Mutations in a minibinder designed against a Synechococcus anti-sigma factor antagonist

A lysine stood out at the binding site on the anti-sigma factor antagonist of Synechococcus sp. PCC 7502, offering a charged tip for hydrogen bonding and a long aliphatic stem for packing. A helical minibinder of 79 residues was varied against this site. All structures and outcomes described here were predicted by a model, and none was measured experimentally.

Target sequence: MITKCLELLQLSKKVVIFKPNGRLDAESYAQIRTEAMAIANTNPDILVVDLENIAFVDSRGLGLLITLLKLMRSREGQLVLCSVRQEVQALLELTNTDRLFEISEHYPSNLN

Starting binder sequence: GKSKYTEEQLDIIVSVIFNVLDGADDIEDIDDDEYQKLYKKLKKKAKGKSKKAVNDFIIEFFAADDDSMLEVIEKFINQ

In silico complex, binder last:
């Protein structure tokens, strides 16, 4: 039965969590991009971007998130956003990009 | 609802589109003057369109492969 096979695949997935702090905007872009690309280059199956500590996202920051999404998709991986605050959700909805992202309420704290 | 985006909303939308375009690995650097001309054309075209038309363009652009992004923009501008 296919169910056992899917469970084994999920158990073998490499999940990496990226939890930036502060702002995701033009001023922080270069630093955060460098950190995110270094993590993505480890080729995780799922890259979780936890926005709990991000108070602000502008168009430059959203562009970075979309770039990471496209990179993960090109490698047949997934990008998941966690802890999306109302202000960030509003930006995603305004730009019609909320439908691009898999948004999760939380992730287990012991994944790290 | 509103049938058109405000200019302020379009500034945000178009800025995101160009930030994604600028981040694409397969696209050669575009001259700054060409970028500014394309930005202004896209914003002007979107001002004249319904929210539905702009949203359809947004979906197509973000789904496009890196080497097709400019074609999607130019197609929308030339409608």
């Amino acid at each position: 039965m296919i169910t056992k096979c899917l469970e084994l695949l999920q158990l073998s997935k490499k999940v990496v969590i990226f939890k930036p702090n502060g702002r995701l905007d033009a001023e922080s872009y270069a630093q955060i991009r460098t950190e995110a690309m270094a993590i993505a280059n480890t080729n995780p199956d799922i890259l979780v971007v936890d926005l709990e500590n991000i108070a602000f996202v502008d168009s430059r920051g959203l562009g970075l998130l979309i770039t990471l999404l496209k990179l993960m998709r090109s490698r047949e991986g997934q990008l998941v956003l966690c802890s999306v605050r109302q202000e960030v959700q509003a930006l995603l909805e305004l730009t019609n990009t909320d439908r691009l992202f898999e948004i999760s309420e939380h992730y287990p704290s012991n994944l790290n | 609802g509103k049938s058109k985006y405000t200019e302020e909303q379009l500034d945000i939308i178009v800025s995101v589109i160009f930030n994604v375009l600028d981040g694409a690995d397969d696209i050669e650097d575009i001259d700054d003057d060409e970028y500014q001309k394309l930005y202004k054309k896209l914003k002007k075209k979107a001002k004249g369109k319904s929210k539905k038309a702009v949203n359809d363009f947004i979906i197509e652009f973000f789904a496009a492969d890196d080497d097709s992004m400019l074609e999607v923009i130019e197609k929308f501008i030339n409608q």

In binder helix 1, Gln9 and Ile12 rested on target Leu94, Ile13 on Thr95, Val16 on Ser59 and Leu62, and Val20 on Gly63 and Ile66. Binder Asn19 hydrogen-bonded to target Ser59 and Arg60, and binder Asp22 formed a salt bridge with that arginine. In helix 3, Asn55 met target Asn96, while Phe62 lay against target Ile66, Thr97 and Leu100. The lysine, target Lys70, hydrogen-bonded to the binder backbone at Phe62 and Ala64 and touched binder Met69. Each variant was made from and compared with the reference, meaning the best design so far. All mutations were in the binder.

Q9V with D66S caused a large predicted loss. Gln9 had lain against target Leu94 and Asp66 had grazed target Lys70, but the variant could not be placed reliably on the target. Neither mutation could be blamed alone.

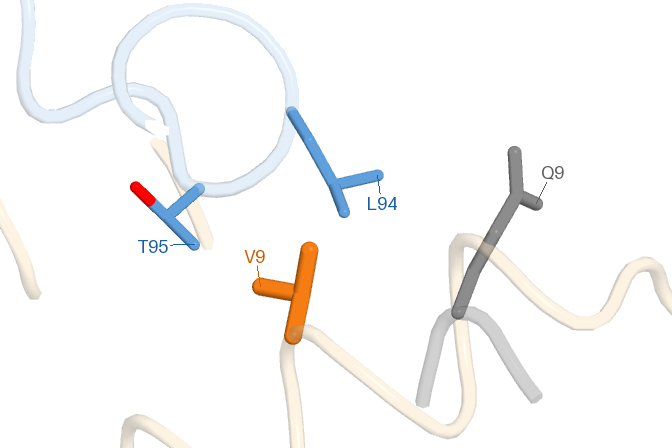
Q9V overlaid on the reference pose, with the old side chain in gray, the new one in orange, and target Leu94 and Thr95 in blue. Throughout, dashed lines are the polar contacts of just the one model drawn; some don't hold up in repeat predictions, and the text doesn't count them.

V16T left predicted binding essentially unchanged and was not kept. Threonine retained the contact with target Leu62 but lost that with Ser59. Its branched shape resembles valine, which may explain why the added hydroxyl was tolerated.

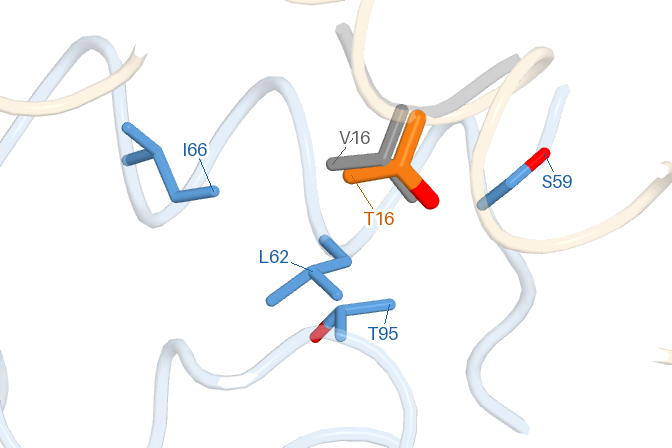
V16T with target Ser59, Leu62, Ile66 and Thr95.

With F61H, predicted affinity was much lower. Both rings only brushed target Lys70, although binder Met69 lost its contact with that lysine. Phe61 may have supported the binder's own helix packing in a way the more polar histidine could not.

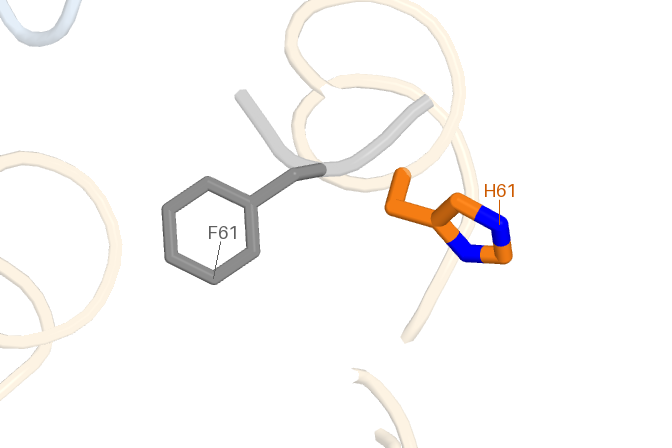
F61H, with the old binder overlaid on the new pose and no target residue close enough to draw.

Q9M with I59V reduced predicted binding. Methionine lay against target Leu94 as glutamine had, while position 59 exchanged faint contacts with target Asn96 and Arg99 for a faint one with Leu100. Binder Met69 again left target Lys70, suggesting a small rearrangement that could have come from either mutation.

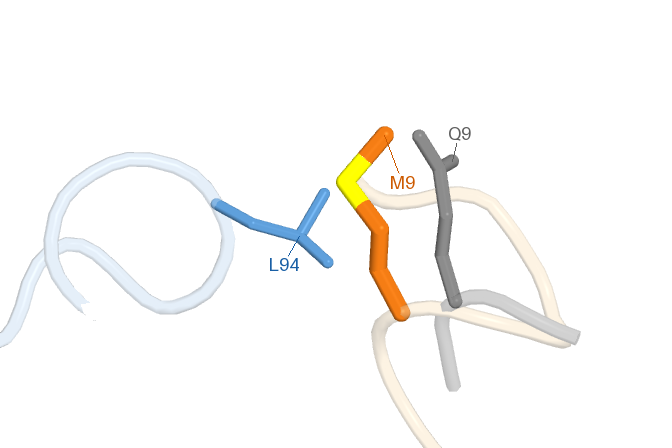
Q9M beside target Leu94.

V16Q produced a large predicted loss. Valine had fitted against target Ser59 and Leu62, whereas glutamine yielded no dependable model of the complex. Since threonine was tolerated, the likely problem was a longer polar side chain in a confined space.

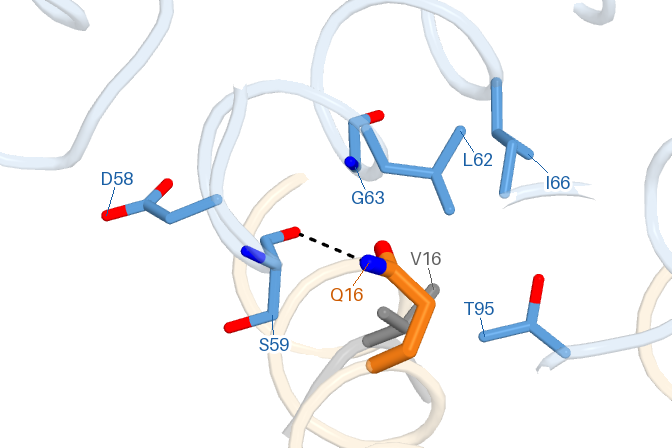
V16Q with target Asp58, Ser59, Leu62, Gly63, Ile66 and Thr95.

S50T with E71D made no appreciable difference to predicted binding. Neither position engaged the target steadily before or after. Binder Ile58 picked up a contact with target Asn96, but the pair was not retained.

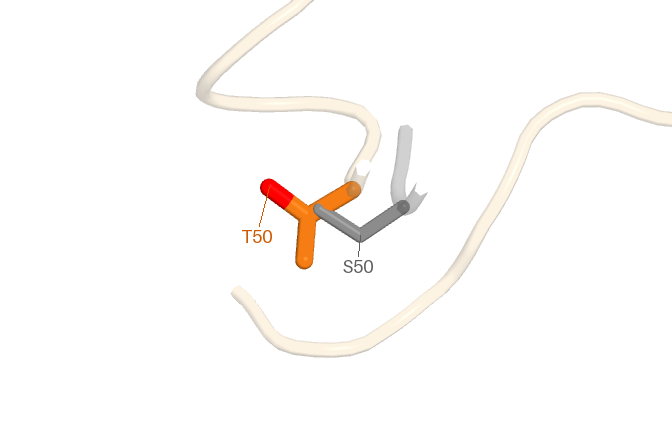
S50T, with no target residue close enough to draw.

For V20Q, predicted affinity was far lower. Valine had covered target Gly63 and Ile66, and the variant had no reliable bound arrangement. A helical glycine lets a partner approach closely, probably leaving little room for glutamine or for water around its amide.

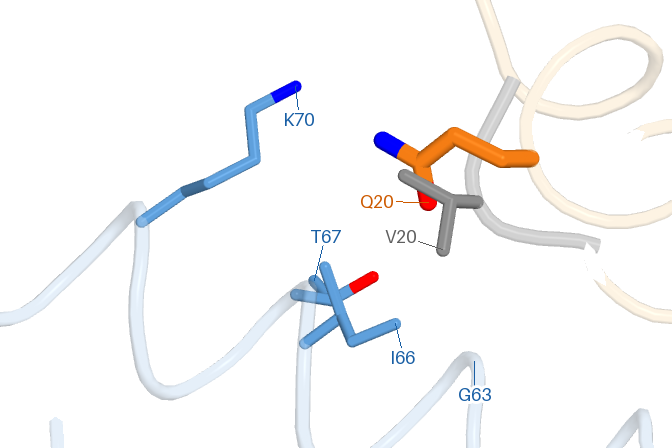
V20Q with target Gly63, Ile66, Thr67 and Lys70.

N19Y with A24L gave a predicted gain and replaced the starting design as the reference. Tyr19 gave up the asparagine's hydrogen bonds and lay against target Ser59 and Arg60. Leu24 just reached target Lys70, where alanine had made no lasting contact. Binder Asp66 also gained a salt bridge to that lysine, and binder Ile58 met target Asn96. Fuller engagement of the lysine may have helped, but this variant did not separate the mutations.

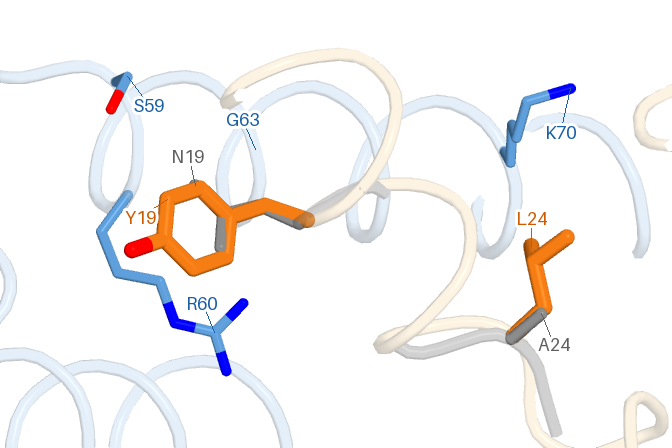
N19Y and A24L with target Ser59, Arg60, Gly63 and Lys70.

Predicted binding was about the same with Q9R, which was not adopted. Arginine kept the packing against target Leu94 and added hydrogen bonds to the backbone of Glu93 and Leu94, while the binder's Gly23 backbone bonded to target Arg33. These additions may have been offset as binder Tyr5 and Ile58 lost their contacts with target Leu94 and Asn96, respectively.

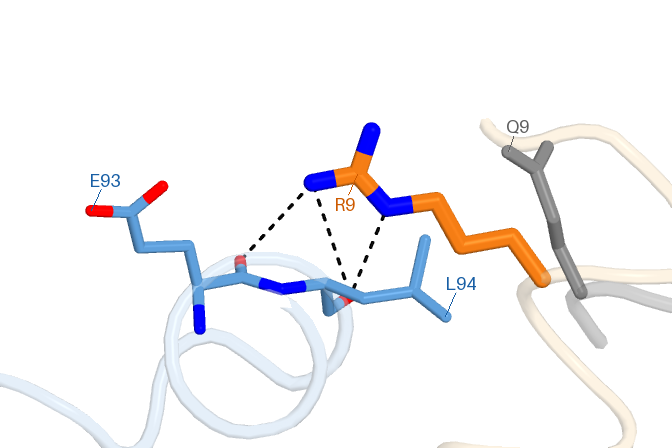
Q9R beside target Glu93 and Leu94.

Y19K sharply reduced predicted binding. Tyrosine had rested on target Ser59 and Arg60, but with lysine the complex could not be modelled confidently. Repulsion from the positively charged arginine was a plausible cause.

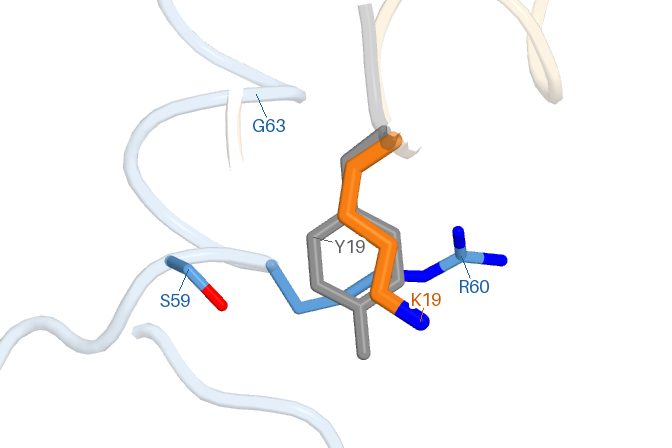
Y19K with target Ser59, Arg60 and Gly63.

A63E improved predicted binding and was carried forward. Alanine had made no stable contact, whereas glutamate lightly touched target Leu100, and binder Asn55 gained a backbone hydrogen bond with target Asn96. Helix 3 may have seated better, though no salt bridge appeared to account for a benefit from the charge.

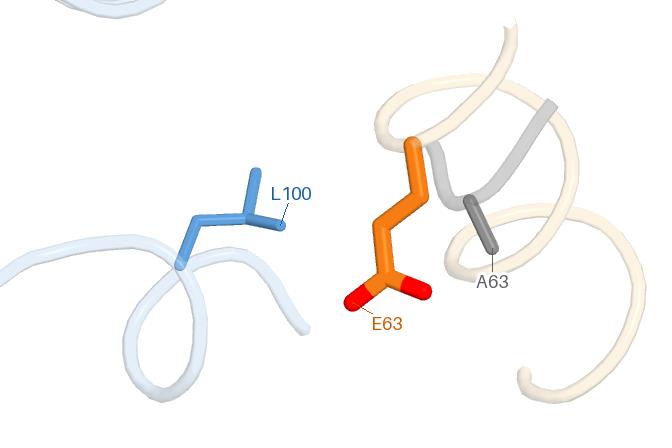
A63E beside target Leu100.

With N55K, predicted affinity was higher, and the mutation joined the reference. Lysine preserved both the packing and the backbone hydrogen bond that asparagine had made with target Asn96. The contacts therefore did not explain the gain.

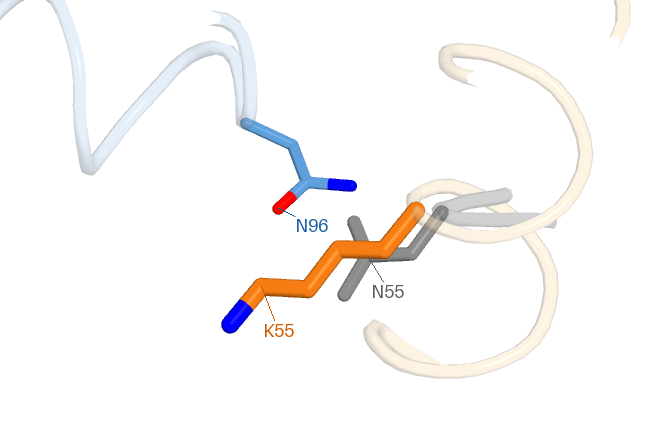
N55K beside target Asn96.

Y5W was roughly neutral for predicted binding, so tyrosine stayed. Tyr5 had lain against target Leu94, which the larger tryptophan only skimmed, and binder Ile58 lost its contact with target Asn96. A bigger ring thus brought no better packing here.

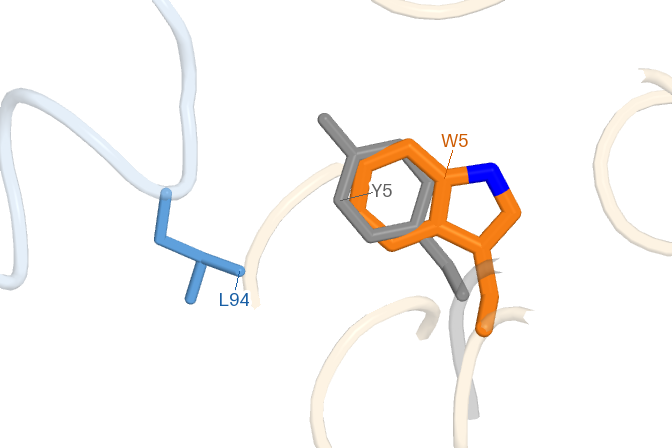
Y5W beside target Leu94.

I12F brought a predicted gain and was retained. Isoleucine had contacted target Leu94, whereas phenylalanine reached Asp58, Ser59, Leu91 and Thr95. By spanning separate segments of the target, the ring probably outweighed the lost contacts of binder Ile13 with target Thr95 and binder Ile58 with target Asn96.

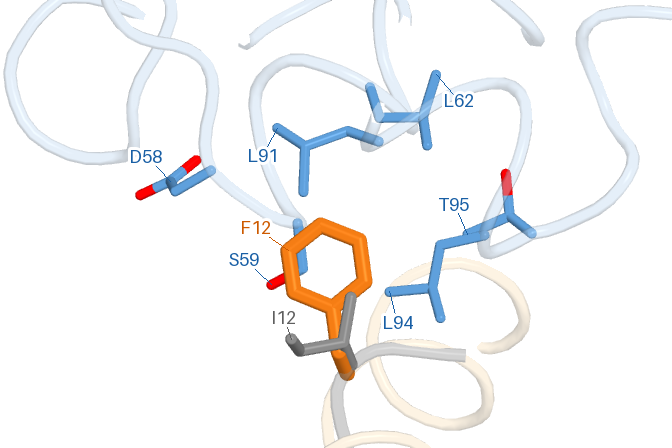
I12F with target Asp58, Ser59, Leu62, Leu91, Leu94 and Thr95.

Q9L with L24M lowered predicted affinity. Leu9 stayed on target Leu94, and Met24 reached target Thr67 as well as Lys70. Binder Ile13 regained target Thr95, but binder Tyr5 traded its packing and hydrogen bond with target Leu94 for a hydrogen bond to target Asn96. Binder Lys55 lost its backbone bond to that asparagine. This reshuffling may have been costly, although it could not be assigned to either mutation.

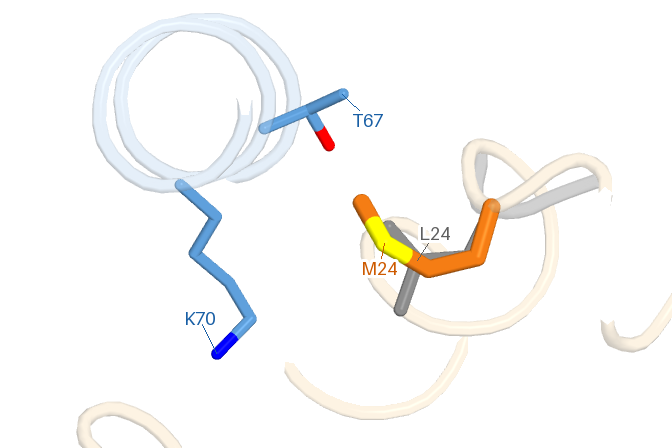
L24M with target Thr67 and Lys70.

The reversion Y19N left predicted binding about unchanged, and Tyr19 was kept. Asparagine replaced packing against target Ser59 with hydrogen bonds and still touched Arg60. Binder Phe12 additionally met target Leu62, and the binder's Gly23 backbone bonded to target Arg33. Tyrosine thus seemed dispensable in this background, hinting that A24L had contributed to the earlier paired gain.

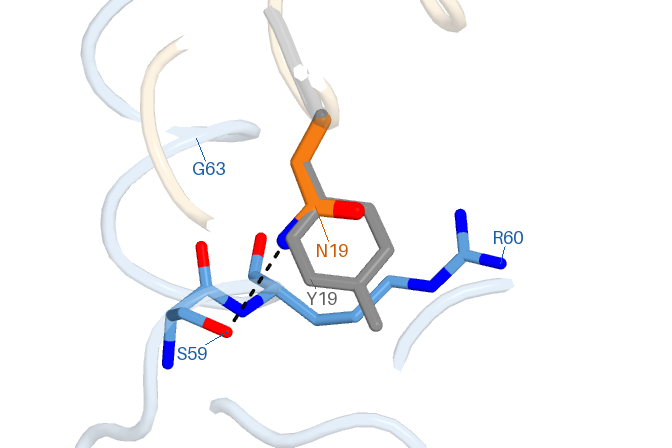
Y19N with target Ser59, Arg60 and Gly63.

The best design carried I12F, N19Y, A24L, N55K and A63E. Its predicted binding was greatly improved over the start, and its interface was modelled with confidence.

Final binder sequence: GKSKYTEEQLDFIVSVIFYVLDGLDDIEDIDDDEYQKLYKKLKKKAKGKSKKAVKDFIIEFFEADDDSMLEVIEKFINQ

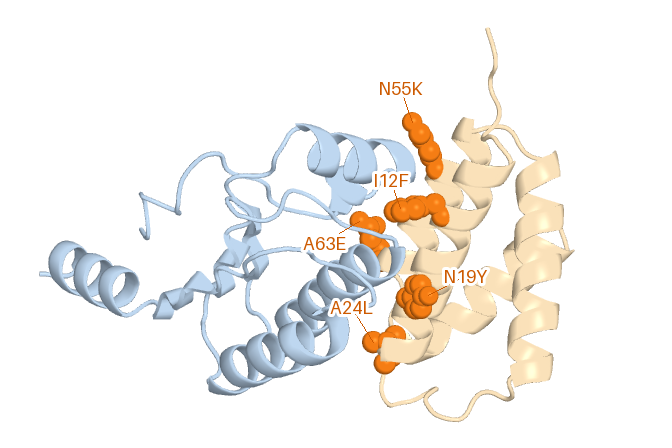
The final complex, with the target in pale blue, the binder in pale orange and the side chains that differ from the start as orange spheres.

Overall, the predictions favored a binder helix with an aromatic ring at position 12, between target Ser59 and Leu91, and compact side chains at 16 and 20, over target Leu62, Gly63 and Ile66. Valine suited both of these positions, and threonine also served at 16. Tyrosine and asparagine were comparable at 19, beside target Arg60. The preferred design surrounded target Lys70 with nonpolar Leu24 and Met69, acidic Asp66 and the backbone of residues 62 and 64, while binder Phe62 covered target Ile66, Thr97 and Leu100. Lysine at 55 and glutamate at 63 were also favored, for less clear reasons. The predictions argued against glutamine at 16 or 20, lysine at 19, and histidine in place of binder Phe61, even though that ring scarcely touched the target.